Replacement of residues in a minibinder for a halobacterial CBS domain protein

The target is a CBS domain protein from Halobacteria, and the sequence shown may be one domain of it.

Target: MSLDDLMRTDVVTTAPETPVDKVAAVMRDENVGSVVVVADGTPVGLVTDRDIAVRVAAGGEDPSTLTAESAMTPDPVTVDDDTGVFDLCTTMCDHEVRRMPVTDDGELVGIVTLDDLIVLLTAELGNLAGVIGAESPPY

Starting minibinder: QEFFFKNEKELEELIQMAEMVTPLIFKLDDDDGGGYGRSDEVREEARQKLIDTSEKLRAIYRARQ

In silico complex, binder last:
Amino acid sequence: MSLDDLMRTDVVTTAPETPVDKVAAVMRDENVGSVVVVADGTPVGLVTDRDIAVRVAAGGEDPSTLTAESAMTPDPVTVDDDTGVFDLCTTMCDHEVRRMPVTDDGELVGIVTLDDLIVLLTAELGNLAGVIGAESPPY
Amino acid sequence: QEFFFKNEKELEELIQMAEMVTPLIFKLDDDDGGGYGRSDEVREEARQKLIDTSEKLRAIYRARQ
Repeated sequence: MSLDDLMRTDVVTTAPETPVDKVAAVMRDENVGSVVVVADGTPVGLVTDRDIAVRVAAGGEDPSTLTAESAMTPDPVTVDDDTGVFDLCTTMCDHEVRRMPVTDDGELVGIVTLDDLIVLLTAELGNLAGVIGAESPPY
Repeated sequence: QEFFFKNEKELEELIQMAEMVTPLIFKLDDDDGGGYGRSDEVREEARQKLIDTSEKLRAIYRARQ
């Protein structure tokens, strides 16, 4: 089981200076709940629809002037594209994050999510449970 | 068959990973929308199945100790 089986390469990104009303429009149009903020190919932050809702709906900030950089969680926890899935789980749990950009020499190449990890683990556990329960004698 | 040695180690690692992420399911399971293409129904079904399956397999693993 490798990170390649888990990682999504179709990452939705935005620039740090992009106003959050435009970031939210991207979220709507791409049907995603989070966007990676990228500067010079490097993930510098994560903005979620919850971040925007808290800053705008609850906080009253103007979504046409509040930027992705101002609303984001900066310096996101990342993993290298050669990270094993066990180490990825440890990292995700230690930092208590749902999403981690995946990098290759610091450049964004993908994203992994807790939801995708749950689906993968459920499938793998089901496969192994079937093998253990269906043990047959040698031919 | 060699797969039993691999399966037992893989099973322990998978159970450990499932047990590590289970608290995150409850702690971080706020409504942040269906990030990156998974529907809410698929996510919720997978979460429940992960919890149920890992508990059953841990019990089987314990019985073998």

All structures and all outcomes described here were computed, not measured.

The starting design served as the first reference, and the first candidate carried a single replacement, leucine 50 to phenylalanine, in the binder's second helix. Binding with leucine 50 to phenylalanine was predicted to improve greatly. Leu50 had rested against Ile118, Leu121 and Thr122 of the target. Phe50 kept the first two and exchanged Thr122 for Leu125. A likely reason is that the larger aromatic side chain covered more of this greasy patch. Phe50 was carried forward in the new reference.

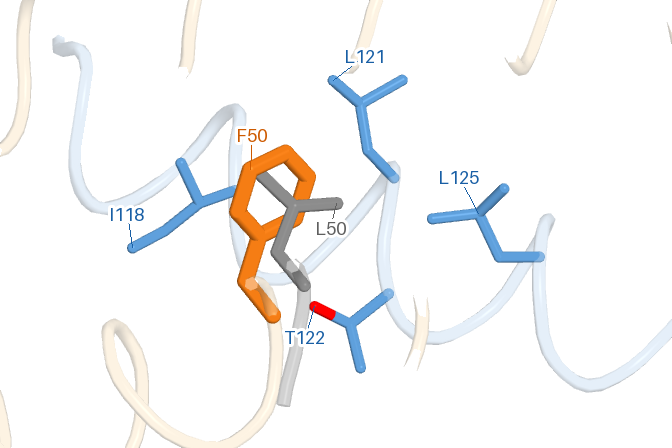
Close-up of leucine 50 to phenylalanine, with the old side chain in gray, the new one in orange and the target's Ile118, Leu121, Thr122 and Leu125 in blue. In every panel, a dashed line is a polar contact in that particular model; the text goes by what most predictions agree on, which may be fewer bonds.

The next candidate combined four replacements: phenylalanine 3 to alanine, glutamate 10 to glutamine and leucine 24 to phenylalanine in the first helix, and phenylalanine 50 to threonine in the second. In this variant, the predicted interaction with the target was severely weakened. Phe3 had no lasting contact in the reference and Glu10 only grazed Leu128. Leu24, however, lay against Met92, Glu96 and Leu114, with a backbone hydrogen bond to Arg98, and Phe50 covered Ile118, Leu121 and Leu125. The model no longer placed the binder reliably, so no new contacts can be read. Threonine offers much less apolar surface than phenylalanine, which may have contributed, but the four changes cannot be separated. The reference stayed as it was.

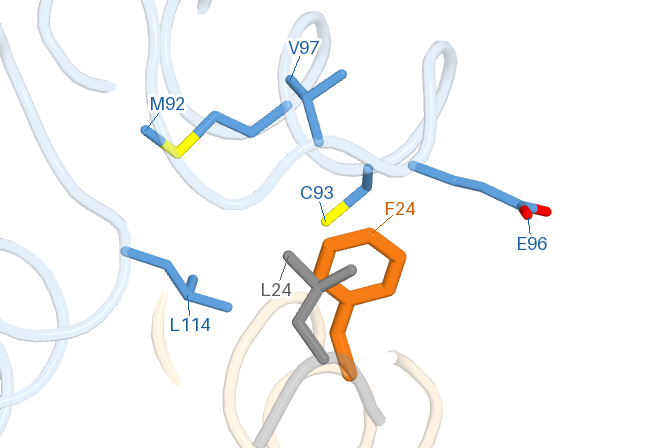
Close-up of leucine 24 to phenylalanine, with the target's Met92, Cys93, Glu96, Val97 and Leu114.

Two loop residues changed in the following candidate: glutamine 1 to asparagine and aspartate 30 to serine. According to the structural model, this pair left binding to the target about the same. Residue 1 had no steady contact before or after. Asp30 had lain against the target's Arg98, and Ser30 touched nothing steadily. The contact at position 30 was evidently not essential in this setting, perhaps because it was a single contact at the edge. Neither replacement was carried forward.

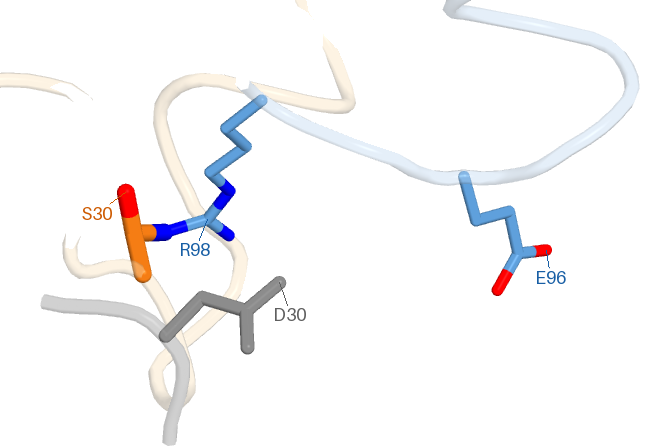
Close-up of aspartate 30 to serine, with the target's Glu96 and Arg98.

The next candidate had one replacement, arginine 38 to proline, in the loop between the helices. Binding with arginine 38 to proline was predicted to worsen greatly. Arg38 had formed a salt bridge with the target's Asp116, despite the similarly charged Arg8 nearby. Pro38 still touched Asp115 and Asp116, but it has no charge with which to answer these acidic residues, the probable reason for the loss. The reference kept Arg38.

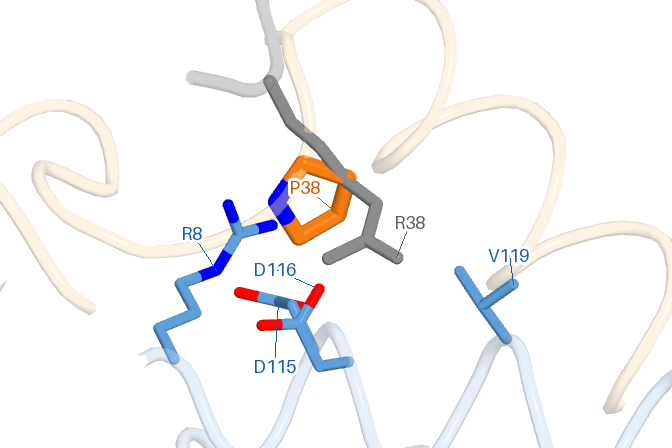
Close-up of arginine 38 to proline, the old binder laid onto the new pose, with the target's Arg8, Asp115, Asp116 and Val119.

Four replacements came together in the next candidate: aspartate 32 to leucine and tyrosine 36 to tryptophan in the loop, and phenylalanine 50 to tyrosine and threonine 53 to valine in the second helix. In this variant, the predicted interaction with the target was severely weakened. Asp32 had paired with the target's Arg99, whereas Leu32 merely brushed the target's Arg50. Tyr36 had rested on Arg8, Val32 and Ile111, and Trp36 held no steady contact. Tyr50 and Val53 kept the contacts of the residues they replaced. An uncharged leucine cannot replace the salt bridge to Arg99, which may be part of the cause, though the shares of the four are unknown. None was kept.

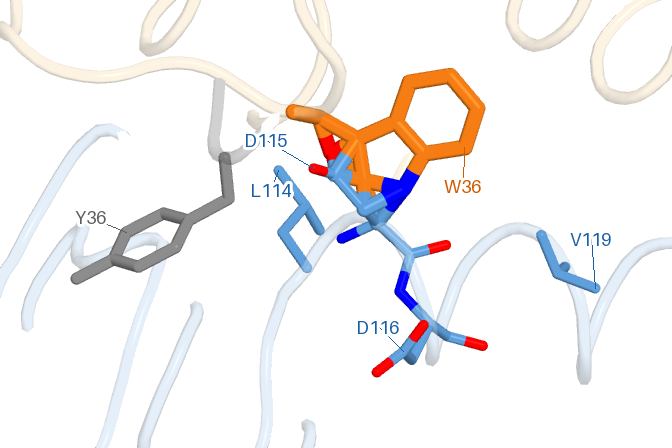
Close-up of tyrosine 36 to tryptophan, the old binder laid onto the new pose, with the target's Leu114, Asp115, Asp116 and Val119.

Position 38 was changed again, this time by arginine 38 to leucine alone. According to the structural model, arginine 38 to leucine decreased binding to the target. The salt bridge with Asp116 disappeared, and Leu38 made only slight contact with Arg8, Asp115 and Asp116. As with proline, the likely cause is the loss of positive charge beside acidic residues. Arg38 remained in the reference.

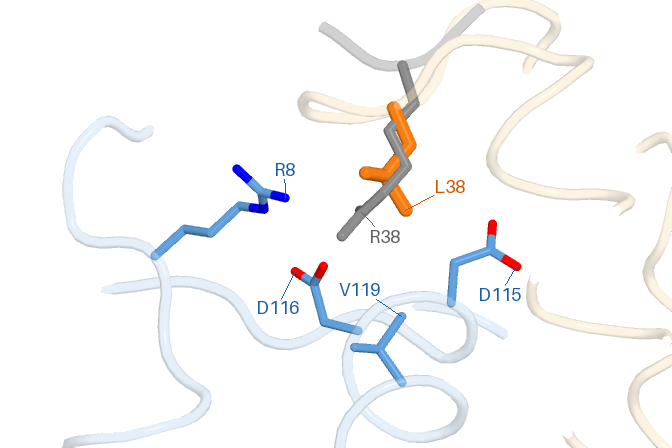
Close-up of arginine 38 to leucine, with the target's Arg8, Asp115, Asp116 and Val119.

The next candidate carried two first-helix replacements, phenylalanine 4 to tyrosine and leucine 14 to threonine. Binding with this pair was predicted to improve. Phe4 had no steady contact, while Tyr4 lay against the target's Glu135. Thr14 kept all three neighbors of Leu14: Glu124, Leu125 and Leu128. Each replacement placed a hydroxyl group near a glutamate, and that added polarity may have suited the site, but the pair was not tested apart. Both were carried forward.

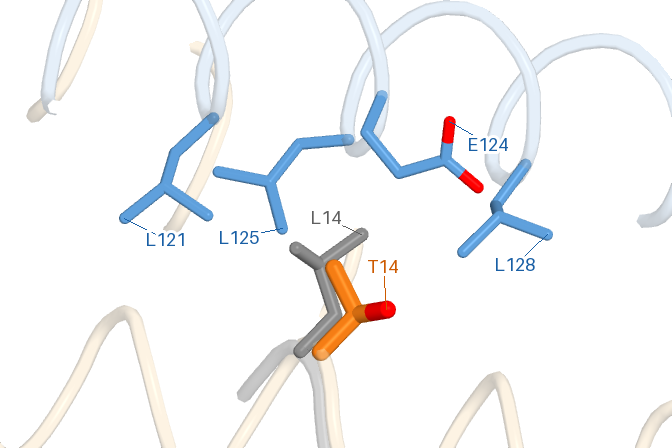
Close-up of leucine 14 to threonine, with the target's Leu121, Glu124, Leu125 and Leu128.

One loop replacement followed, lysine 27 to isoleucine. In the lysine 27 to isoleucine variant, the predicted interaction with the target was preserved at about the same level. The side chain of Lys27 had hydrogen-bonded to the backbone of Glu96 and lain along Arg98, which carries the same charge. Ile27 lost that bond but made one from its own backbone to Arg98. Relief from the neighboring positive charge may have offset the lost side-chain bond. The reference kept Lys27.

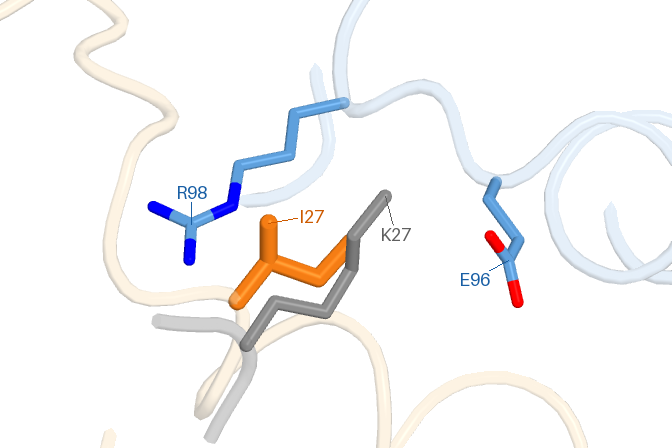
Close-up of lysine 27 to isoleucine, with the target's Glu96 and Arg98.

The next candidate joined glutamate 19 to glycine and valine 21 to alanine, both in the first helix. According to the structural model, this pair greatly decreased binding to the target. Residue 19 had no steady contact in either design. Val21 had rested on Cys89, and the smaller Ala21 only skimmed Leu114 and Leu121. Lost apolar bulk at position 21 and a flexible glycine within the helix are both plausible causes, and the result does not choose between them. Neither was kept.

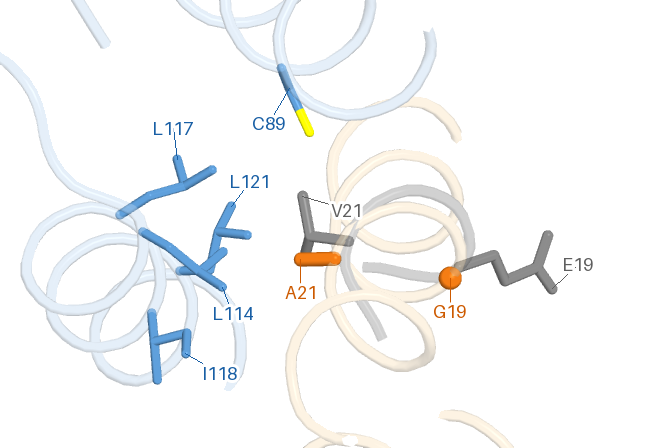
Close-up of valine 21 to alanine and glutamate 19 to glycine, with the target's Cys89, Leu114, Leu117, Ile118 and Leu121.

A further pair was leucine 24 to valine in the first helix and arginine 64 to asparagine near the end of the second. Binding with this pair was predicted to worsen. Leu24 had touched Met92, Glu96 and Leu114, while the shorter Val24 reached only Cys93. Asn64 gave up the contact of Arg64 with Ile132 and formed a hydrogen bond to Ser136. The smaller side chain at position 24 may have left part of its site uncovered, although the pair was not separated. The reference was unchanged.

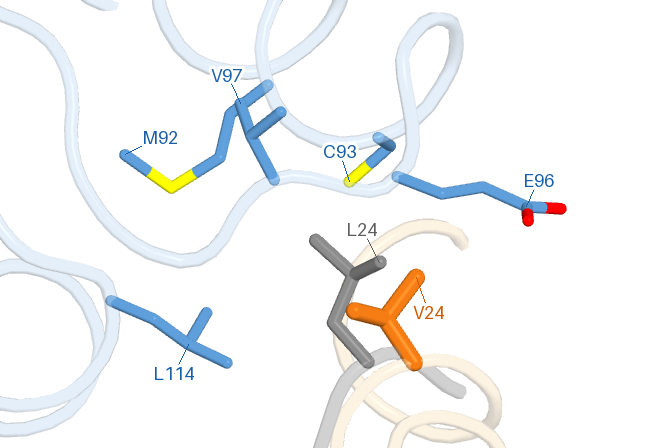
Close-up of leucine 24 to valine, with the target's Met92, Cys93, Glu96, Val97 and Leu114.

Position 64 was then changed alone, arginine 64 to leucine. In the arginine 64 to leucine variant, the predicted interaction with the target was preserved at about the same level. Arg64 had lain against Ile132, and Leu64 touched Ile132 and Ser136 only lightly. The arginine had no charged partner on the target here, so little may have depended on its charge. Arg64 stayed.

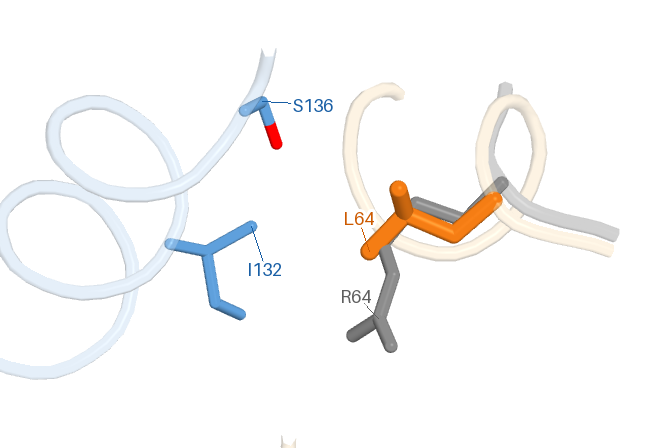
Close-up of arginine 64 to leucine, with the target's Ile132 and Ser136.

The next candidate paired aspartate 30 to alanine in the loop with phenylalanine 50 to tyrosine in the second helix. According to the structural model, this pair greatly decreased binding to the target. Asp30 had by now formed a salt bridge with Arg98, and Ala30 made no steady contact. Tyr50 kept Ile118, Leu121 and Leu125. Losing the contact at position 30 had cost little when serine was tried, so the tyrosine's hydroxyl among apolar side chains is a possible cause, but not an isolated one. Neither was carried forward.

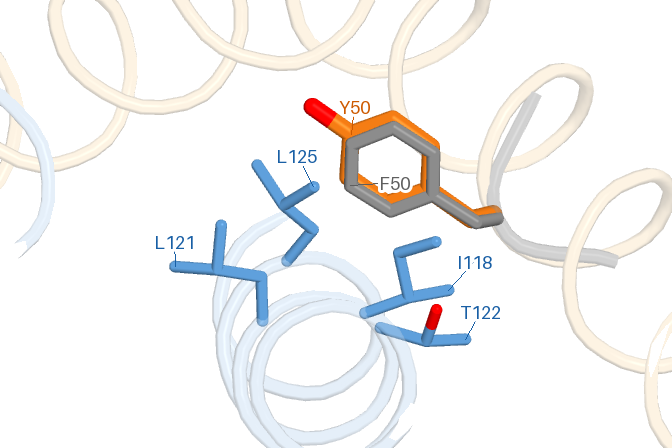
Close-up of phenylalanine 50 to tyrosine, with the target's Ile118, Leu121, Thr122 and Leu125.

Leucine 11 to valine in the first helix and alanine 46 to leucine in the second formed the next candidate. Binding with this pair was predicted to improve. Val11 kept the contacts of Leu11 with Leu128 and Ile132. Ala46 had only skimmed Ile118, Val119 and Thr122, whereas Leu46 settled firmly against Val119. The added apolar surface at position 46 is a reasonable explanation, though the two were not tried separately. Both entered the reference.

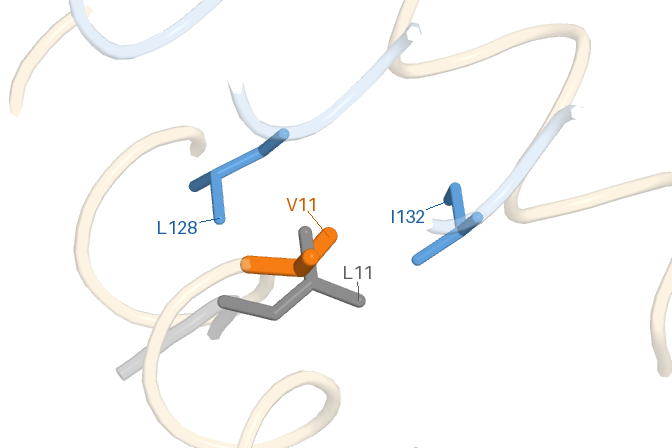
Close-up of leucine 11 to valine, with the target's Leu128 and Ile132.

Four replacements made up the next candidate: glutamate 2 to serine, asparagine 7 to leucine and glutamate 10 to arginine in the first helix, and valine 42 to methionine in the second. In this variant, the predicted interaction with the target was strengthened. Residues 2 and 42 had no steady contact before or after. Asn7 had hardly met Val131, while Leu7 lay against Val131 and Ile132. Glu10 had sat near the like-charged Glu124, and Arg10 formed a salt bridge with it, still touching Leu128. Exchanging repulsion for attraction probably helped, but no single change can be credited. All four were carried forward.

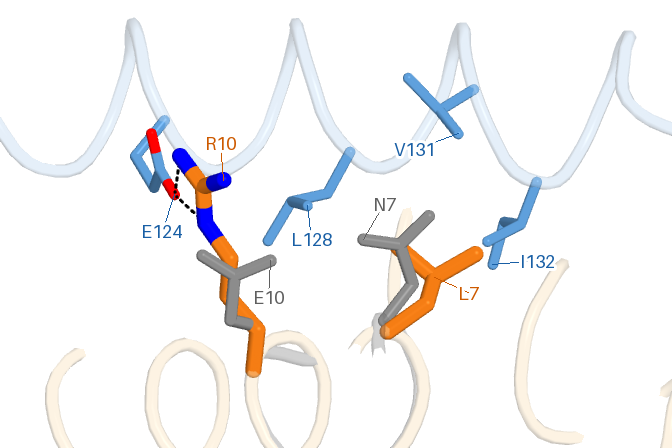
Close-up of glutamate 10 to arginine and asparagine 7 to leucine, with the target's Glu124, Leu128, Val131 and Ile132.

The next candidate had valine 21 to glutamine in the first helix, glycine 34 to serine in the loop, and arginine 43 to proline and phenylalanine 50 to tyrosine in the second helix. According to the structural model, this set greatly decreased binding to the target. The binder shifted on the surface. Gln21 hydrogen-bonded to the backbone of Cys89 and reached Leu117 and Ile118. Ser34 lost a backbone hydrogen bond to the target's Gly33, Pro43 lost the salt bridge of Arg43 with Asp115, and Tyr50 no longer touched Leu121. Proline's lack of charge beside Asp115 may have mattered, but the four effects are entangled. None was kept.

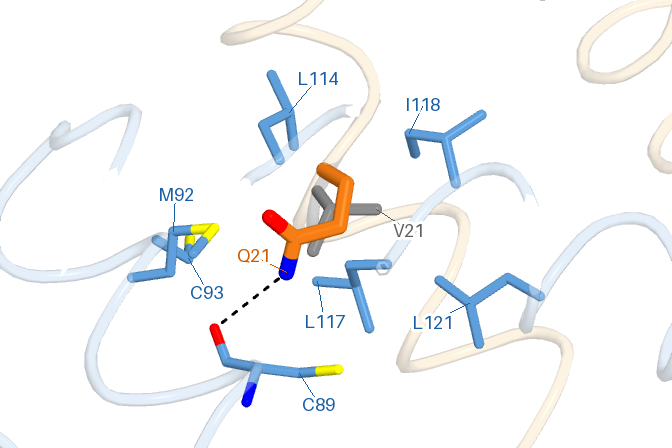
Close-up of valine 21 to glutamine, with the target's Cys89, Met92, Cys93, Leu114, Leu117, Ile118 and Leu121.

Another pair was alanine 18 to glycine in the first helix and aspartate 29 to asparagine in the loop. Binding with this pair was predicted to worsen greatly. Ala18 had rested on Leu125, and Gly18 only grazed Leu121. Residue 29 made slight contact throughout, first with Arg98 and then with the target's Arg50. These small differences do not fully explain so large a loss. Glycine's flexibility within a helix may have added to it. The reference was unchanged.

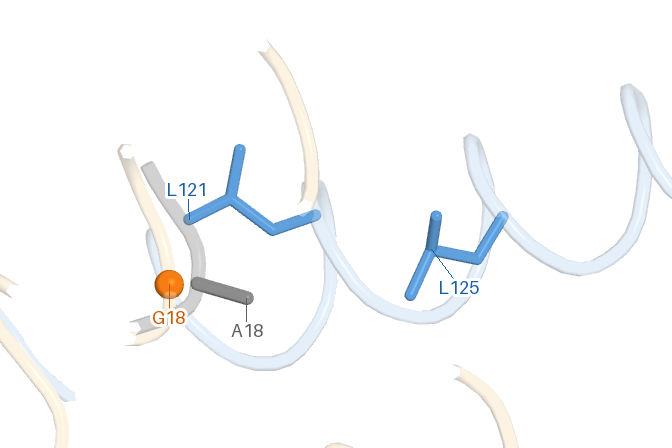
Close-up of alanine 18 to glycine, with the target's Leu121 and Leu125.

The next candidate combined aspartate 31 to glutamine in the loop with phenylalanine 50 to tyrosine in the second helix. In this variant, the predicted interaction with the target was weakened. Asp31 had formed a salt bridge with Arg98, and Gln31 had only a backbone hydrogen bond to the target's Arg50. Tyr50 again kept its three apolar neighbors. The loss of negative charge facing Arg98 and the added hydroxyl at position 50 are both possible reasons. Neither was kept.

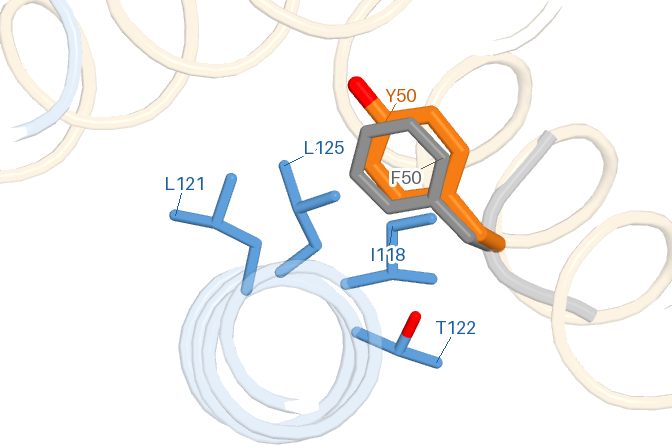
Close-up of phenylalanine 50 to tyrosine, with the target's Ile118, Leu121, Thr122 and Leu125.

The candidate after that paired methionine 17 to leucine in the first helix with leucine 57 to phenylalanine in the second. According to the structural model, this pair decreased binding to the target. Leu17 kept Phe86, Cys89 and Leu121 but lost Val85. Phe57 kept all four contacts of Leu57, with Leu125, Leu128, Ala129 and Ile132. Elsewhere, Val21 moved off Cys89 and Leu7 off Ile132. The contacts do not show which replacement was responsible. Met17 and Leu57 stayed.

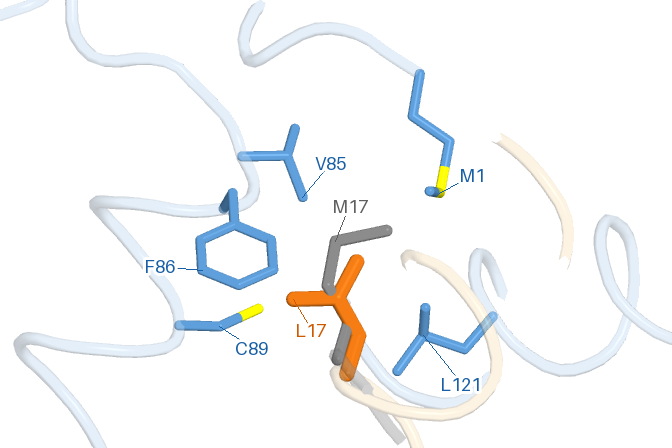
Close-up of methionine 17 to leucine, with the target's Met1, Val85, Phe86, Cys89 and Leu121.

No later candidate displaced the one that introduced Ser2, Leu7, Arg10 and Met42, so it was the best overall. It also carries Tyr4, Val11, Thr14, Leu46 and Phe50, and its predicted binding was far better than that of the starting design.

Final minibinder: QSFYFKLEKRVEETIQMAEMVTPLIFKLDDDDGGGYGRSDEMREELRQKFIDTSEKLRAIYRARQ

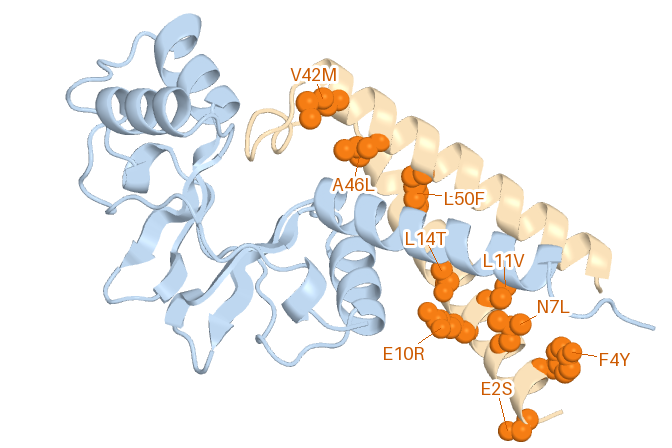
The whole final complex, with the target in pale blue, the binder in pale orange and the side chains that differ from the starting design as orange spheres.

The predictions favor a binder that lays two helices over the target's apolar surface and places charges at its edges. At the center, position 50 wants a large, purely apolar side chain. Phenylalanine did better than leucine when tested alone, while threonine and tyrosine appeared only in losing combinations, so the case against them is suggestive. Leucine at 24, valine at 21 and methionine at 17 are best retained: every substitute tried there lost, though always in company. Leucine at 7 and 46 adds apolar contact and arrived in winning combinations.

Charge should be matched to the target. Arginine at 38, facing Asp116, has the firmest support, since proline and leucine each failed there alone. Arginine at 10 suits Glu124, and arginine at 43 suits Asp115, with less direct evidence. Acidic residues at 31 and 32 suit Arg98 and Arg99, again on combined evidence. Position 30 is less clear, because serine was tolerated but alanine lost alongside Tyr50. Positions 27 and 64 tolerated an apolar replacement and offer freedom for other needs.

The predictions advise against uncharged side chains opposite Asp116, and caution against glycine within the first helix, a hydroxyl at position 50 and tryptophan in place of Tyr36, all of which were seen only in combinations that lost.